# Side-chain changes in a minibinder against a YopX domain protein

A leucine flanked in sequence by a tyrosine and a phenylalanine marked a hydrophobic loop on the target, a YopX protein domain-containing protein from Schleiferiaceae. A script made changes to a 72-residue minibinder against this target, and each round was compared with the parent sequence, meaning the best design up to that point. All structures and outcomes described here came from computation, and none from experiment.

Target sequence: MFGEKRYRLRIDDKIVGYKRVMSESYEFYSRNGLWWSGHQLYYKQIDEYSGLKDRNNQHLYELDIVEYRIDTGIERKGVILWNTKDKCFCIKDLEDTGYLPICVDDVYLFSSKDLKFHSYLFINPEIMERLGIKDE

Starting binder sequence: MRLDIDLKGKSKRERFELFIINLQEIKDGGYSKEEIRLKLIQLYEIFLVKNGQYFDDKTKRIMRKEIKDALL

Predicted starting complex, target first:
Amino acid sequence: MFGEKRYRLRIDDKIVGYKRVMSESYEFYSRNGLWWSGHQLYYKQIDEYSGLKDRNNQHLYELDIVEYRIDTGIERKGVILWNTKDKCFCIKDLEDTGYLPICVDDVYLFSSKDLKFHSYLFINPEIMERLGIKDE
Amino acid sequence: MRLDIDLKGKSKRERFELFIINLQEIKDGGYSKEEIRLKLIQLYEIFLVKNGQYFDDKTKRIMRKEIKDALL
Repeated sequence: MFGEKRYRLRIDDKIVGYKRVMSESYEFYSRNGLWWSGHQLYYKQIDEYSGLKDRNNQHLYELDIVEYRIDTGIERKGVILWNTKDKCFCIKDLEDTGYLPICVDDVYLFSSKDLKFHSYLFINPEIMERLGIKDE
Repeated sequence: MRLDIDLKGKSKRERFELFIINLQEIKDGGYSKEEIRLKLIQLYEIFLVKNGQYFDDKTKRIMRKEIKDALL
């Protein structure tokens, strides 16, 4: 039973559009995320939607750097990555070891109000190198 | 971090009991639902991320389930 899946499409550090895949049907593409068609876009990389939007109602994708808060007054930055062991998206802190899952067994641990989009990892090569992450 | 939990030198049973007592305090402490969720993220970080090496995979699955159940 598949729901809708969302993706961001790139050529290296340039976002070229978005893809949506319906569970029993077709792929839909958009250059701006607003107007959708069945015409495929050319891309080299694809980032999966994490399942959460930030507090400004923006979809958060794999490789997004977000500001996040887990108690009053402490704000951290982390990158959204897929964790293959736990089969969930996680937030990998930019300064600390370890990572926090966005959900546990499909129950969300984080809420949209906890998160604010900050930047993209793929335009921050210094951070990407420090974390040992390859965008291939 | 005010939740300074030292698991080094404790038995396996003591470590799990520490998780349970802190979880129970979160659930029964009179916090709002939003406060509970934030404290559960902190509990997850302390036990499963920072101190994950002290627990086997079966115990971690139990701990994750307890956190999930407290969210519902």

Residues belong to the binder unless labelled as the target's.

## Round 1: Glu34 to Asp

Changing Glu34 to Asp, in helix 2, was predicted to be helpful. The starting design could not be placed reliably on the target, whereas Asp34 rested against target Lys113 and formed a salt bridge with it. Both side chains are acidic, so the shorter one may have positioned the charge better. The change was carried forward.

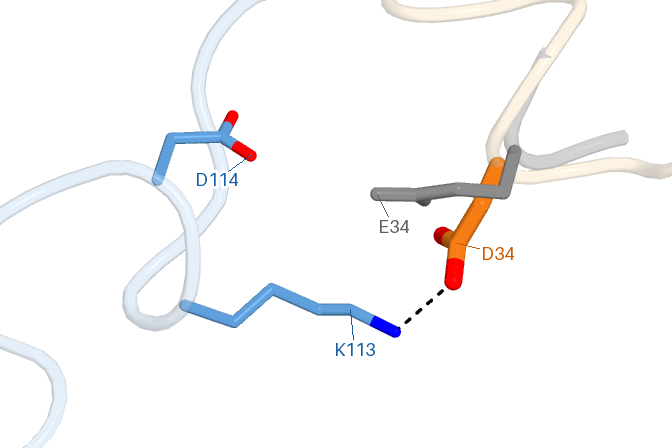
Glu34 to Asp, with the old side chain in gray, the new one in orange, and target Lys113 and Asp114 in blue. Dashes in these pictures mark polar contacts in a single prediction; the text counts only contacts that most of the models share.

## Round 2: Tyr44 to Phe and Val49 to Ile

Together, Tyr44 to Phe and Val49 to Ile were predicted to be very harmful. In the parent sequence, these helix 2 residues lay against the target, Tyr44 on its Pro101 and Leu109, and Val49 on its Gly98. The variant had no dependable binding geometry and was discarded. Either the lost hydroxyl or the extra bulk against glycine could have been responsible.

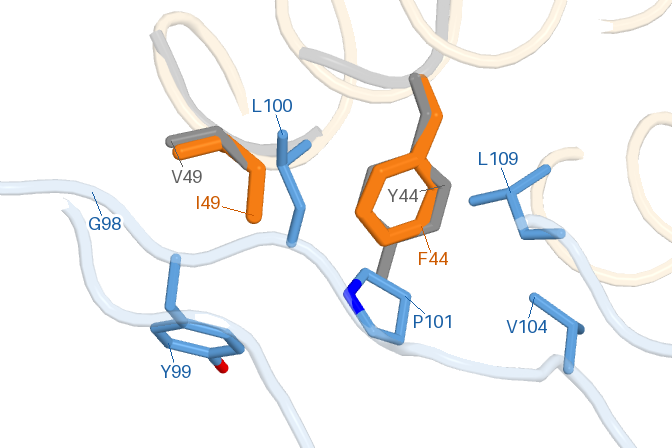
Tyr44 to Phe and Val49 to Ile, overlaid on the parent pose near target Gly98, Pro101 and Leu109.

## Round 3: Ile41 to Glu and Lys68 to Glu

The pairing of Ile41 to Glu with Lys68 to Glu was predicted to be harmful and was not kept. Ile41, in helix 2, had nestled among target Ile70, Leu100, Leu109 and Phe110, while Lys68, in helix 3, had lain along target Val104, Asp105 and Val107. The binder shifted, and neither glutamate held a contact. A carboxylate probably suited neither the hydrophobic cluster nor the neighborhood of an aspartate.

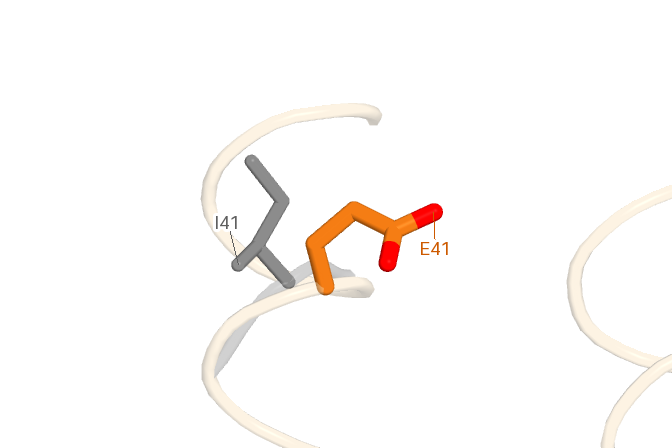
Ile41 to Glu, with the parent binder superimposed on the variant.

## Round 4: Arg13 to Asn

Arg13 to Asn, in helix 1, was predicted to be harmless but brought no gain. Neither side chain engaged the target, and elsewhere Tyr44 lost its contact with target Leu109 at no evident cost. The parent sequence was retained.

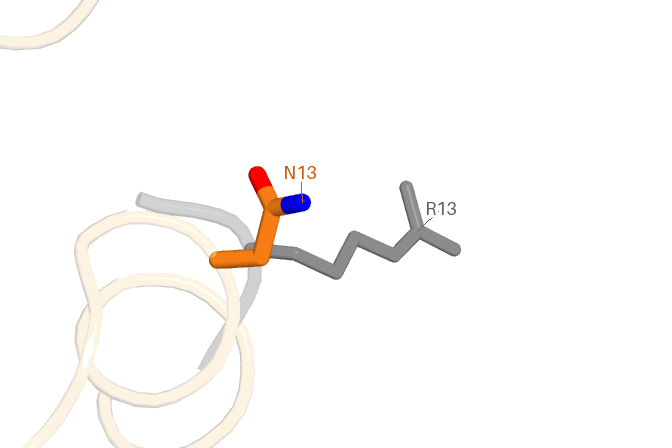
Arg13 to Asn on the binder.

## Round 5: Asp34 to Gly

The change of Asp34 to Gly was predicted to be strongly harmful. It removed the side chain that paired with target Lys113, and the binder no longer settled into a credible pose. Glycine may also have loosened helix 2 through its backbone flexibility. Asp34 stayed.

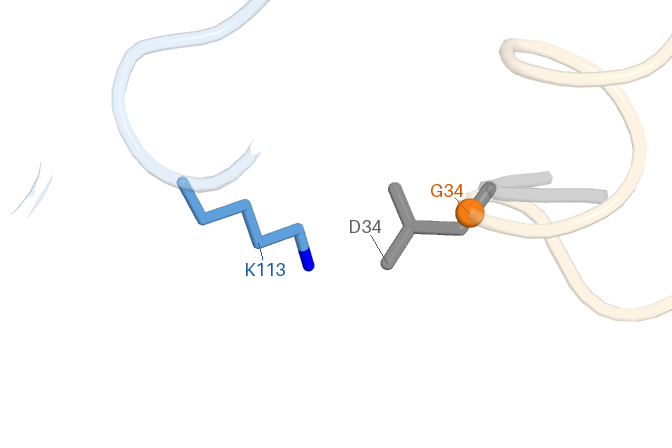
Asp34 to Gly beside target Lys113.

## Round 6: Arg37 to Asn and Leu38 to Tyr

A very harmful effect was predicted for Arg37 to Asn with Leu38 to Tyr, both in helix 2. Arg37 had leaned on target Leu109 and Ser111 and made a salt bridge to target Asp114, while Leu38 had touched target Ile70. The variant could not be positioned with confidence and was dropped. Asparagine lacks arginine's reach and charge, a plausible cause, although the bulky tyrosine may have contributed.

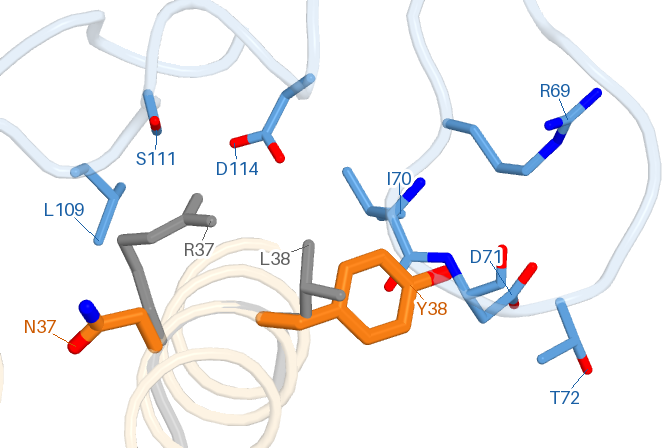
Arg37 to Asn and Leu38 to Tyr near target Ile70, Leu109, Ser111 and Asp114.

## Round 7: Phe16 to Asn and Asp69 to Glu

Phe16 to Asn in helix 1 and Asp69 to Glu in helix 3 were predicted to be neutral as a pair and were not adopted. Neither position held on to the target before or after. Elsewhere, Lys68 gained a salt bridge to target Asp105 and Arg2 left the like charge of target Arg76, but Leu38 and Tyr44 lost contact with target Ile70 and Leu109, respectively.

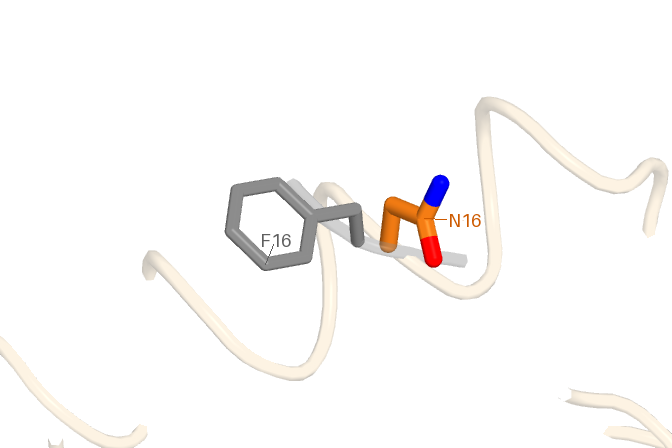
Phe16 to Asn on the binder.

## Round 8: Val49 to Trp

Val49 to Trp was predicted to be severely harmful and was rejected. Valine had fitted against target Gly98, whereas tryptophan left the binder without a reliable placement. Glycine lets a partner approach its backbone closely, so there may have been little room for anything larger. Round 2 was consistent with that reading.

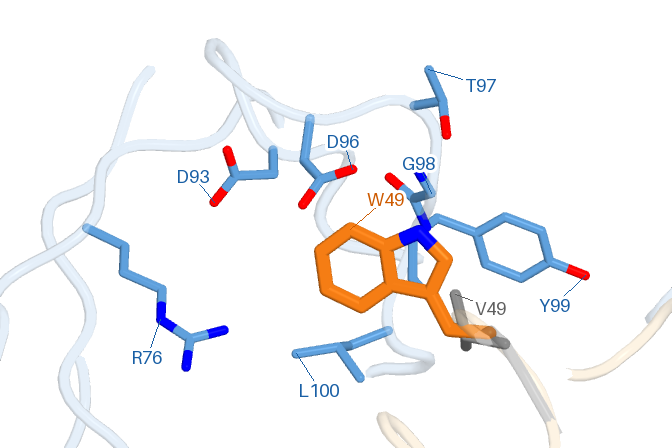
Val49 to Trp near target Arg76, Asp96, Gly98 and Leu100.

## Round 9: Arg64 to Asn

In helix 3, Arg64 to Asn was predicted to be harmful. Arg64 had only grazed target Val104, yet the pose became uncertain with asparagine. So slight a contact did not explain the result. Arg64 was retained.

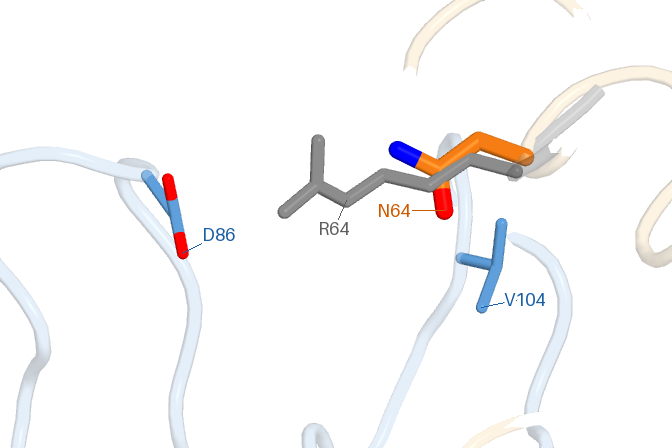
Arg64 to Asn with target Asp86 and Val104.

## Round 10: Lys39 to Leu and Met63 to Leu

Lys39 to Leu in helix 2, combined with Met63 to Leu in helix 3, was predicted to be helpful. Neither position made lasting contact with the target in either design. Arg2, however, moved away from target Arg76 and came to rest on target Asp71, while Tyr44 slipped off target Leu109. Leucine favors helices and might have steadied the fold, but neither change was tested alone. Both entered the parent sequence.

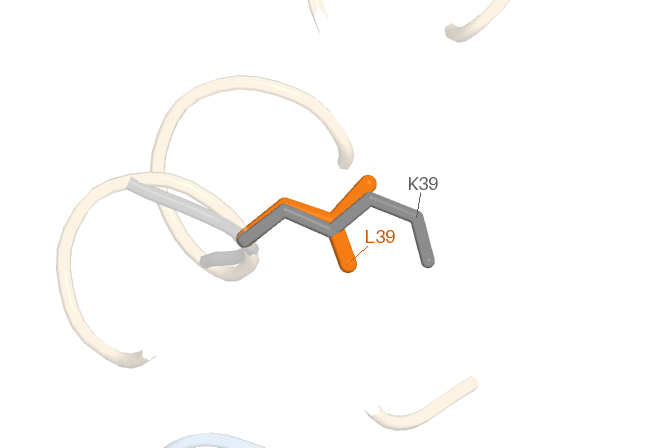
Lys39 to Leu on the binder.

## Round 11: Glu25 to Lys

The charge reversal Glu25 to Lys, in helix 1, was predicted to be very helpful and was carried forward. Neither residue had a steady partner on the target, so direct contacts did not account for the gain. A more positive binder may have better complemented the site's several aspartates.

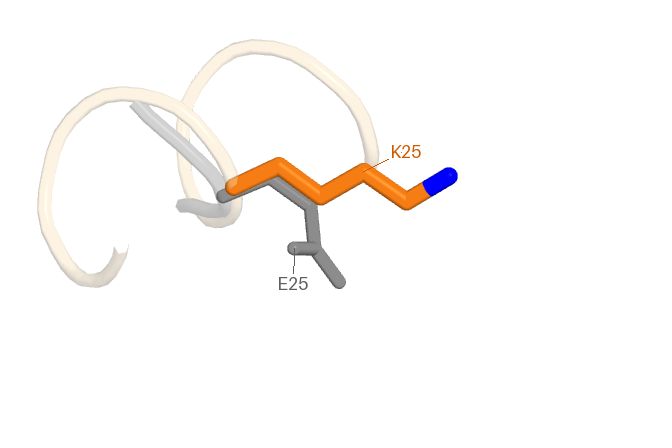
Glu25 to Lys on the binder.

## Round 12: Ser11 to Thr

Ser11 to Thr was predicted to make no real difference. This loop position stayed out of the interface with either small hydroxyl side chain, and the parent sequence kept serine.

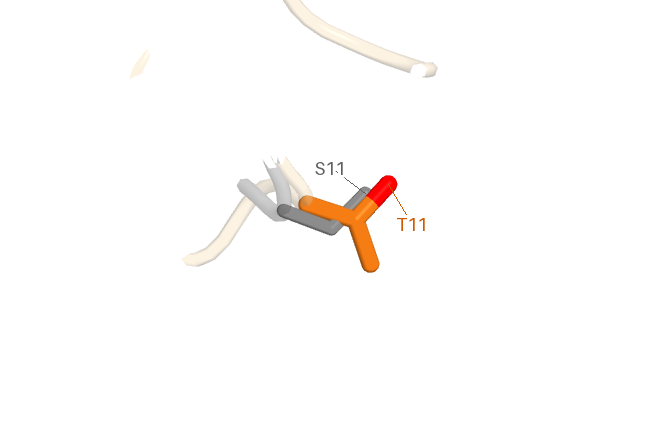
Ser11 to Thr on the binder.

## Round 13: Arg37 to Lys and Lys50 to Gln

Arg37 to Lys and Lys50 to Gln, both in helix 2, were jointly predicted to be very harmful. Arg37 had hydrogen-bonded to the backbone of target Leu109, touched target Ser111 and paired with target Asp114. Lys50 had formed a salt bridge with target Asp96. The variant yielded no trustworthy pose and was set aside. Lysine lacks arginine's broad hydrogen-bonding head, and glutamine has no charge, so either change could have mattered.

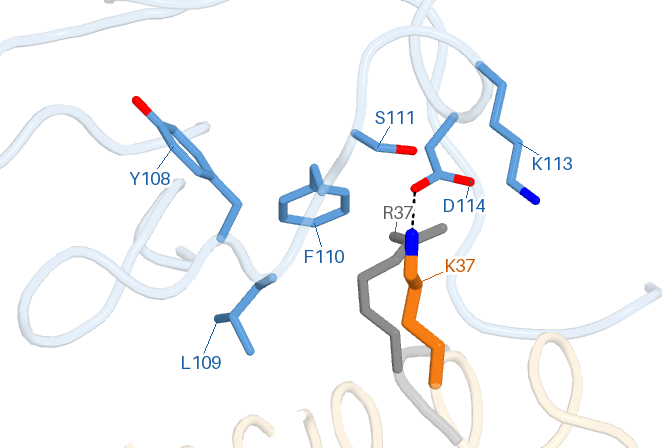
Arg37 to Lys near target Leu109, Ser111 and Asp114.

## Round 14: Arg37 to Gln

On its own, Arg37 to Gln was predicted to be harmful. Glutamine still lay against target Leu109 and hydrogen-bonded to the backbone of target Tyr108 and Leu109, and Leu38 drew closer to target Ile70, Asp71 and Asp114. These contacts apparently did not make up for losing the salt bridge to target Asp114 and the packing against target Ser111. Arg37 remained.

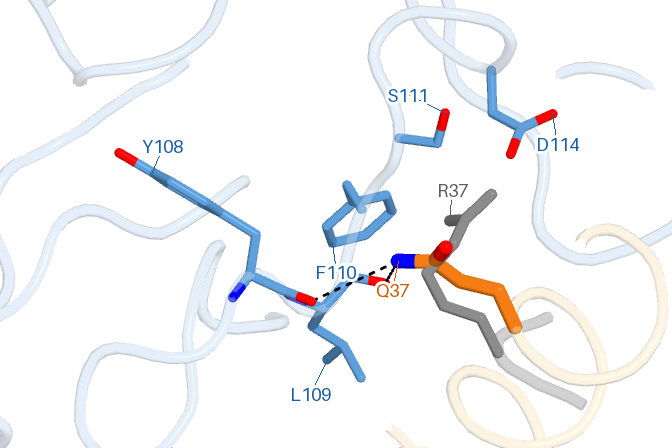
Arg37 to Gln near target Tyr108, Leu109 and Asp114.

## Round 15: Arg13 to Asn

Repeated in the newer parent sequence, Arg13 to Asn was again predicted to be harmless. The position still had no stable target contact. A salt bridge appeared between Arg64 and target Asp86 without improving the design, and the change was not kept.

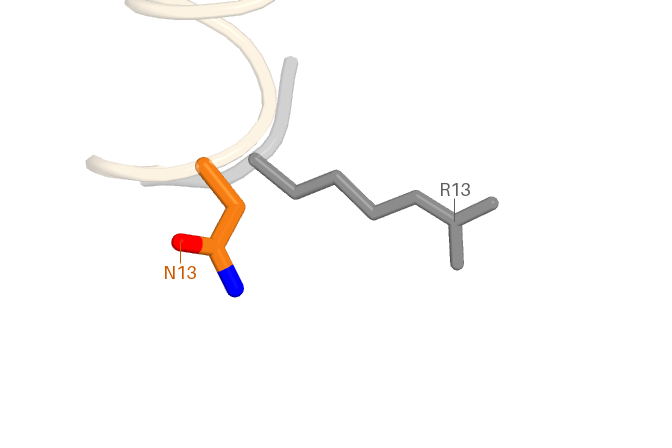
Arg13 to Asn on the binder.

## Round 16: Gln42 to Tyr

Gln42 to Tyr, in helix 2, was predicted to be highly harmful and was discarded. Glutamine had touched target Ile70 and Asp71 and hydrogen-bonded to the backbone of the former. Tyrosine kept only the contact with target Asp71, against which Arg2 no longer packed. The rigid ring probably could not place a hydrogen-bonding group where the flexible amide had.

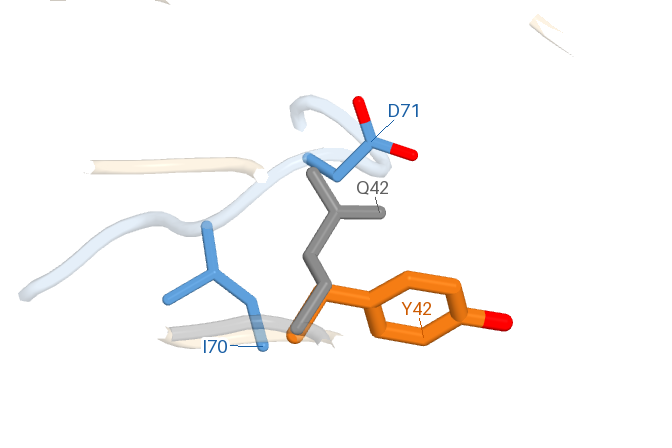
Gln42 to Tyr beside target Ile70 and Asp71.

## Round 17: Leu38 to His and Leu72 to Gln

Leu38 to His with Leu72 to Gln was predicted to be harmless, without enough benefit to be adopted. Leu38 had only brushed the target, whereas histidine sat against target Ile70 and Asp71 and hydrogen-bonded to target Asp114. Arg2 lost its packing against target Asp71, perhaps offsetting those gains. At the binder's C terminus, glutamine met target Val107 as leucine had.

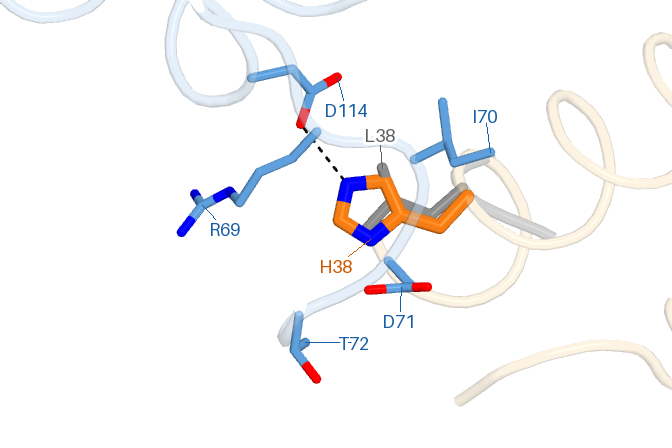
Leu38 to His near target Ile70, Asp71 and Asp114.

## Round 18: Arg2 to His and Arg37 to Gln

Combining Arg2 to His with Arg37 to Gln was predicted to be very harmful, and neither was kept. In the N-terminal loop, Arg2's packing and salt bridge with target Asp71 gave way to a hydrogen bond. Gln37 reached the backbone of target Tyr108 and Leu109 but lacked arginine's packing and salt bridge, while Leu38 gained contact with target Ile70. The setback exceeded that of round 14, suggesting that Arg2 also contributed.

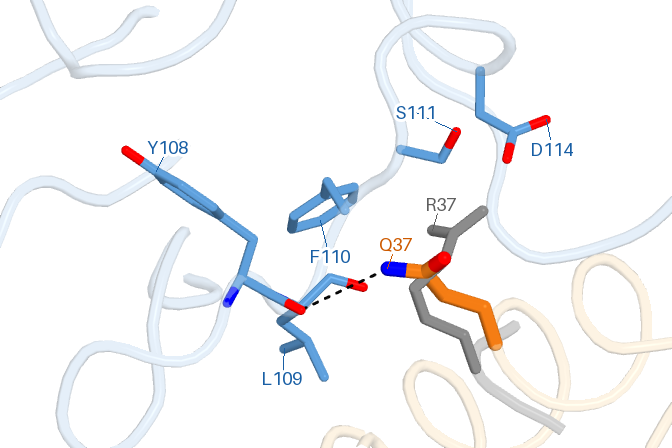
Arg37 to Gln with target Tyr108, Leu109, Ser111 and Asp114.

## Round 19: Met1 to Lys and Gln42 to His

A strongly harmful result was predicted for Met1 to Lys with Gln42 to His, so the parent sequence stood. Either residue at position 1 merely skimmed target Asp71 and Thr72. His42 touched target Ile70, as Leu38 now did, but lost the backbone hydrogen bond and the contact with target Asp71. The parallel with round 16 made position 42 the likelier cause, although it was not isolated.

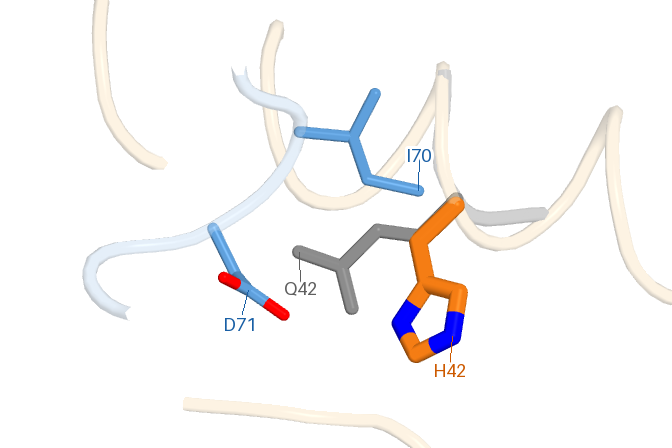
Gln42 to His beside target Ile70 and Asp71.

## The final design

The best design emerged from round 11 and carried Glu25 to Lys, Glu34 to Asp, Lys39 to Leu and Met63 to Leu. It was predicted to be far better than the start, and its interface was modelled with confidence.

Final binder sequence: MRLDIDLKGKSKRERFELFIINLQKIKDGGYSKDEIRLLLIQLYEIFLVKNGQYFDDKTKRILRKEIKDALL

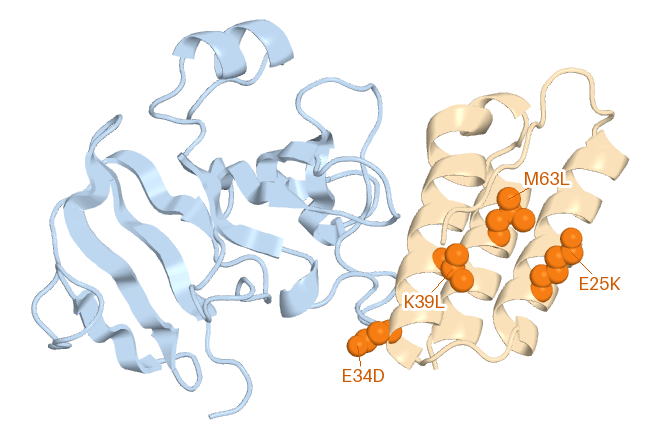
The whole final complex, with the target in pale blue, the binder in pale orange, and side chains that differ from the start as orange spheres.

## What this target wanted from a binder

The predictions favored a helix presenting a hydrophobic center to the target's loops. Ile41 met target Ile70, Leu100, Leu109 and Phe110, Tyr44 covered target Leu100, Pro101 and Leu109, and a compact Val49 fitted against target Gly98. Lys68, Leu71 and Leu72 extended the interface around target Val107.

Around this center, the favored polar residues had both suitable chemistry and suitable reach. The clearest cases were a short acid at position 34 for target Lys113, arginine at 37 for target Asp114 and the backbone of target Leu109, and glutamine at 42 for the backbone of target Ile70. Arg2, Glu45 and Lys50 paired with target Asp71, Arg76 and Asp96, respectively, although none was tested alone. Away from the main contacts, the predictions preferred lysine at 25, the leucine pair at 39 and 63, and arginine over asparagine at 64.

The predictions argued against glycine at 34, replacing Arg37, rings at 42, bulk at 49, and acids placed together at 41 and 68. Extra contacts around position 38 were not predicted to compensate for losing the neighboring salt bridge or backbone hydrogen bond.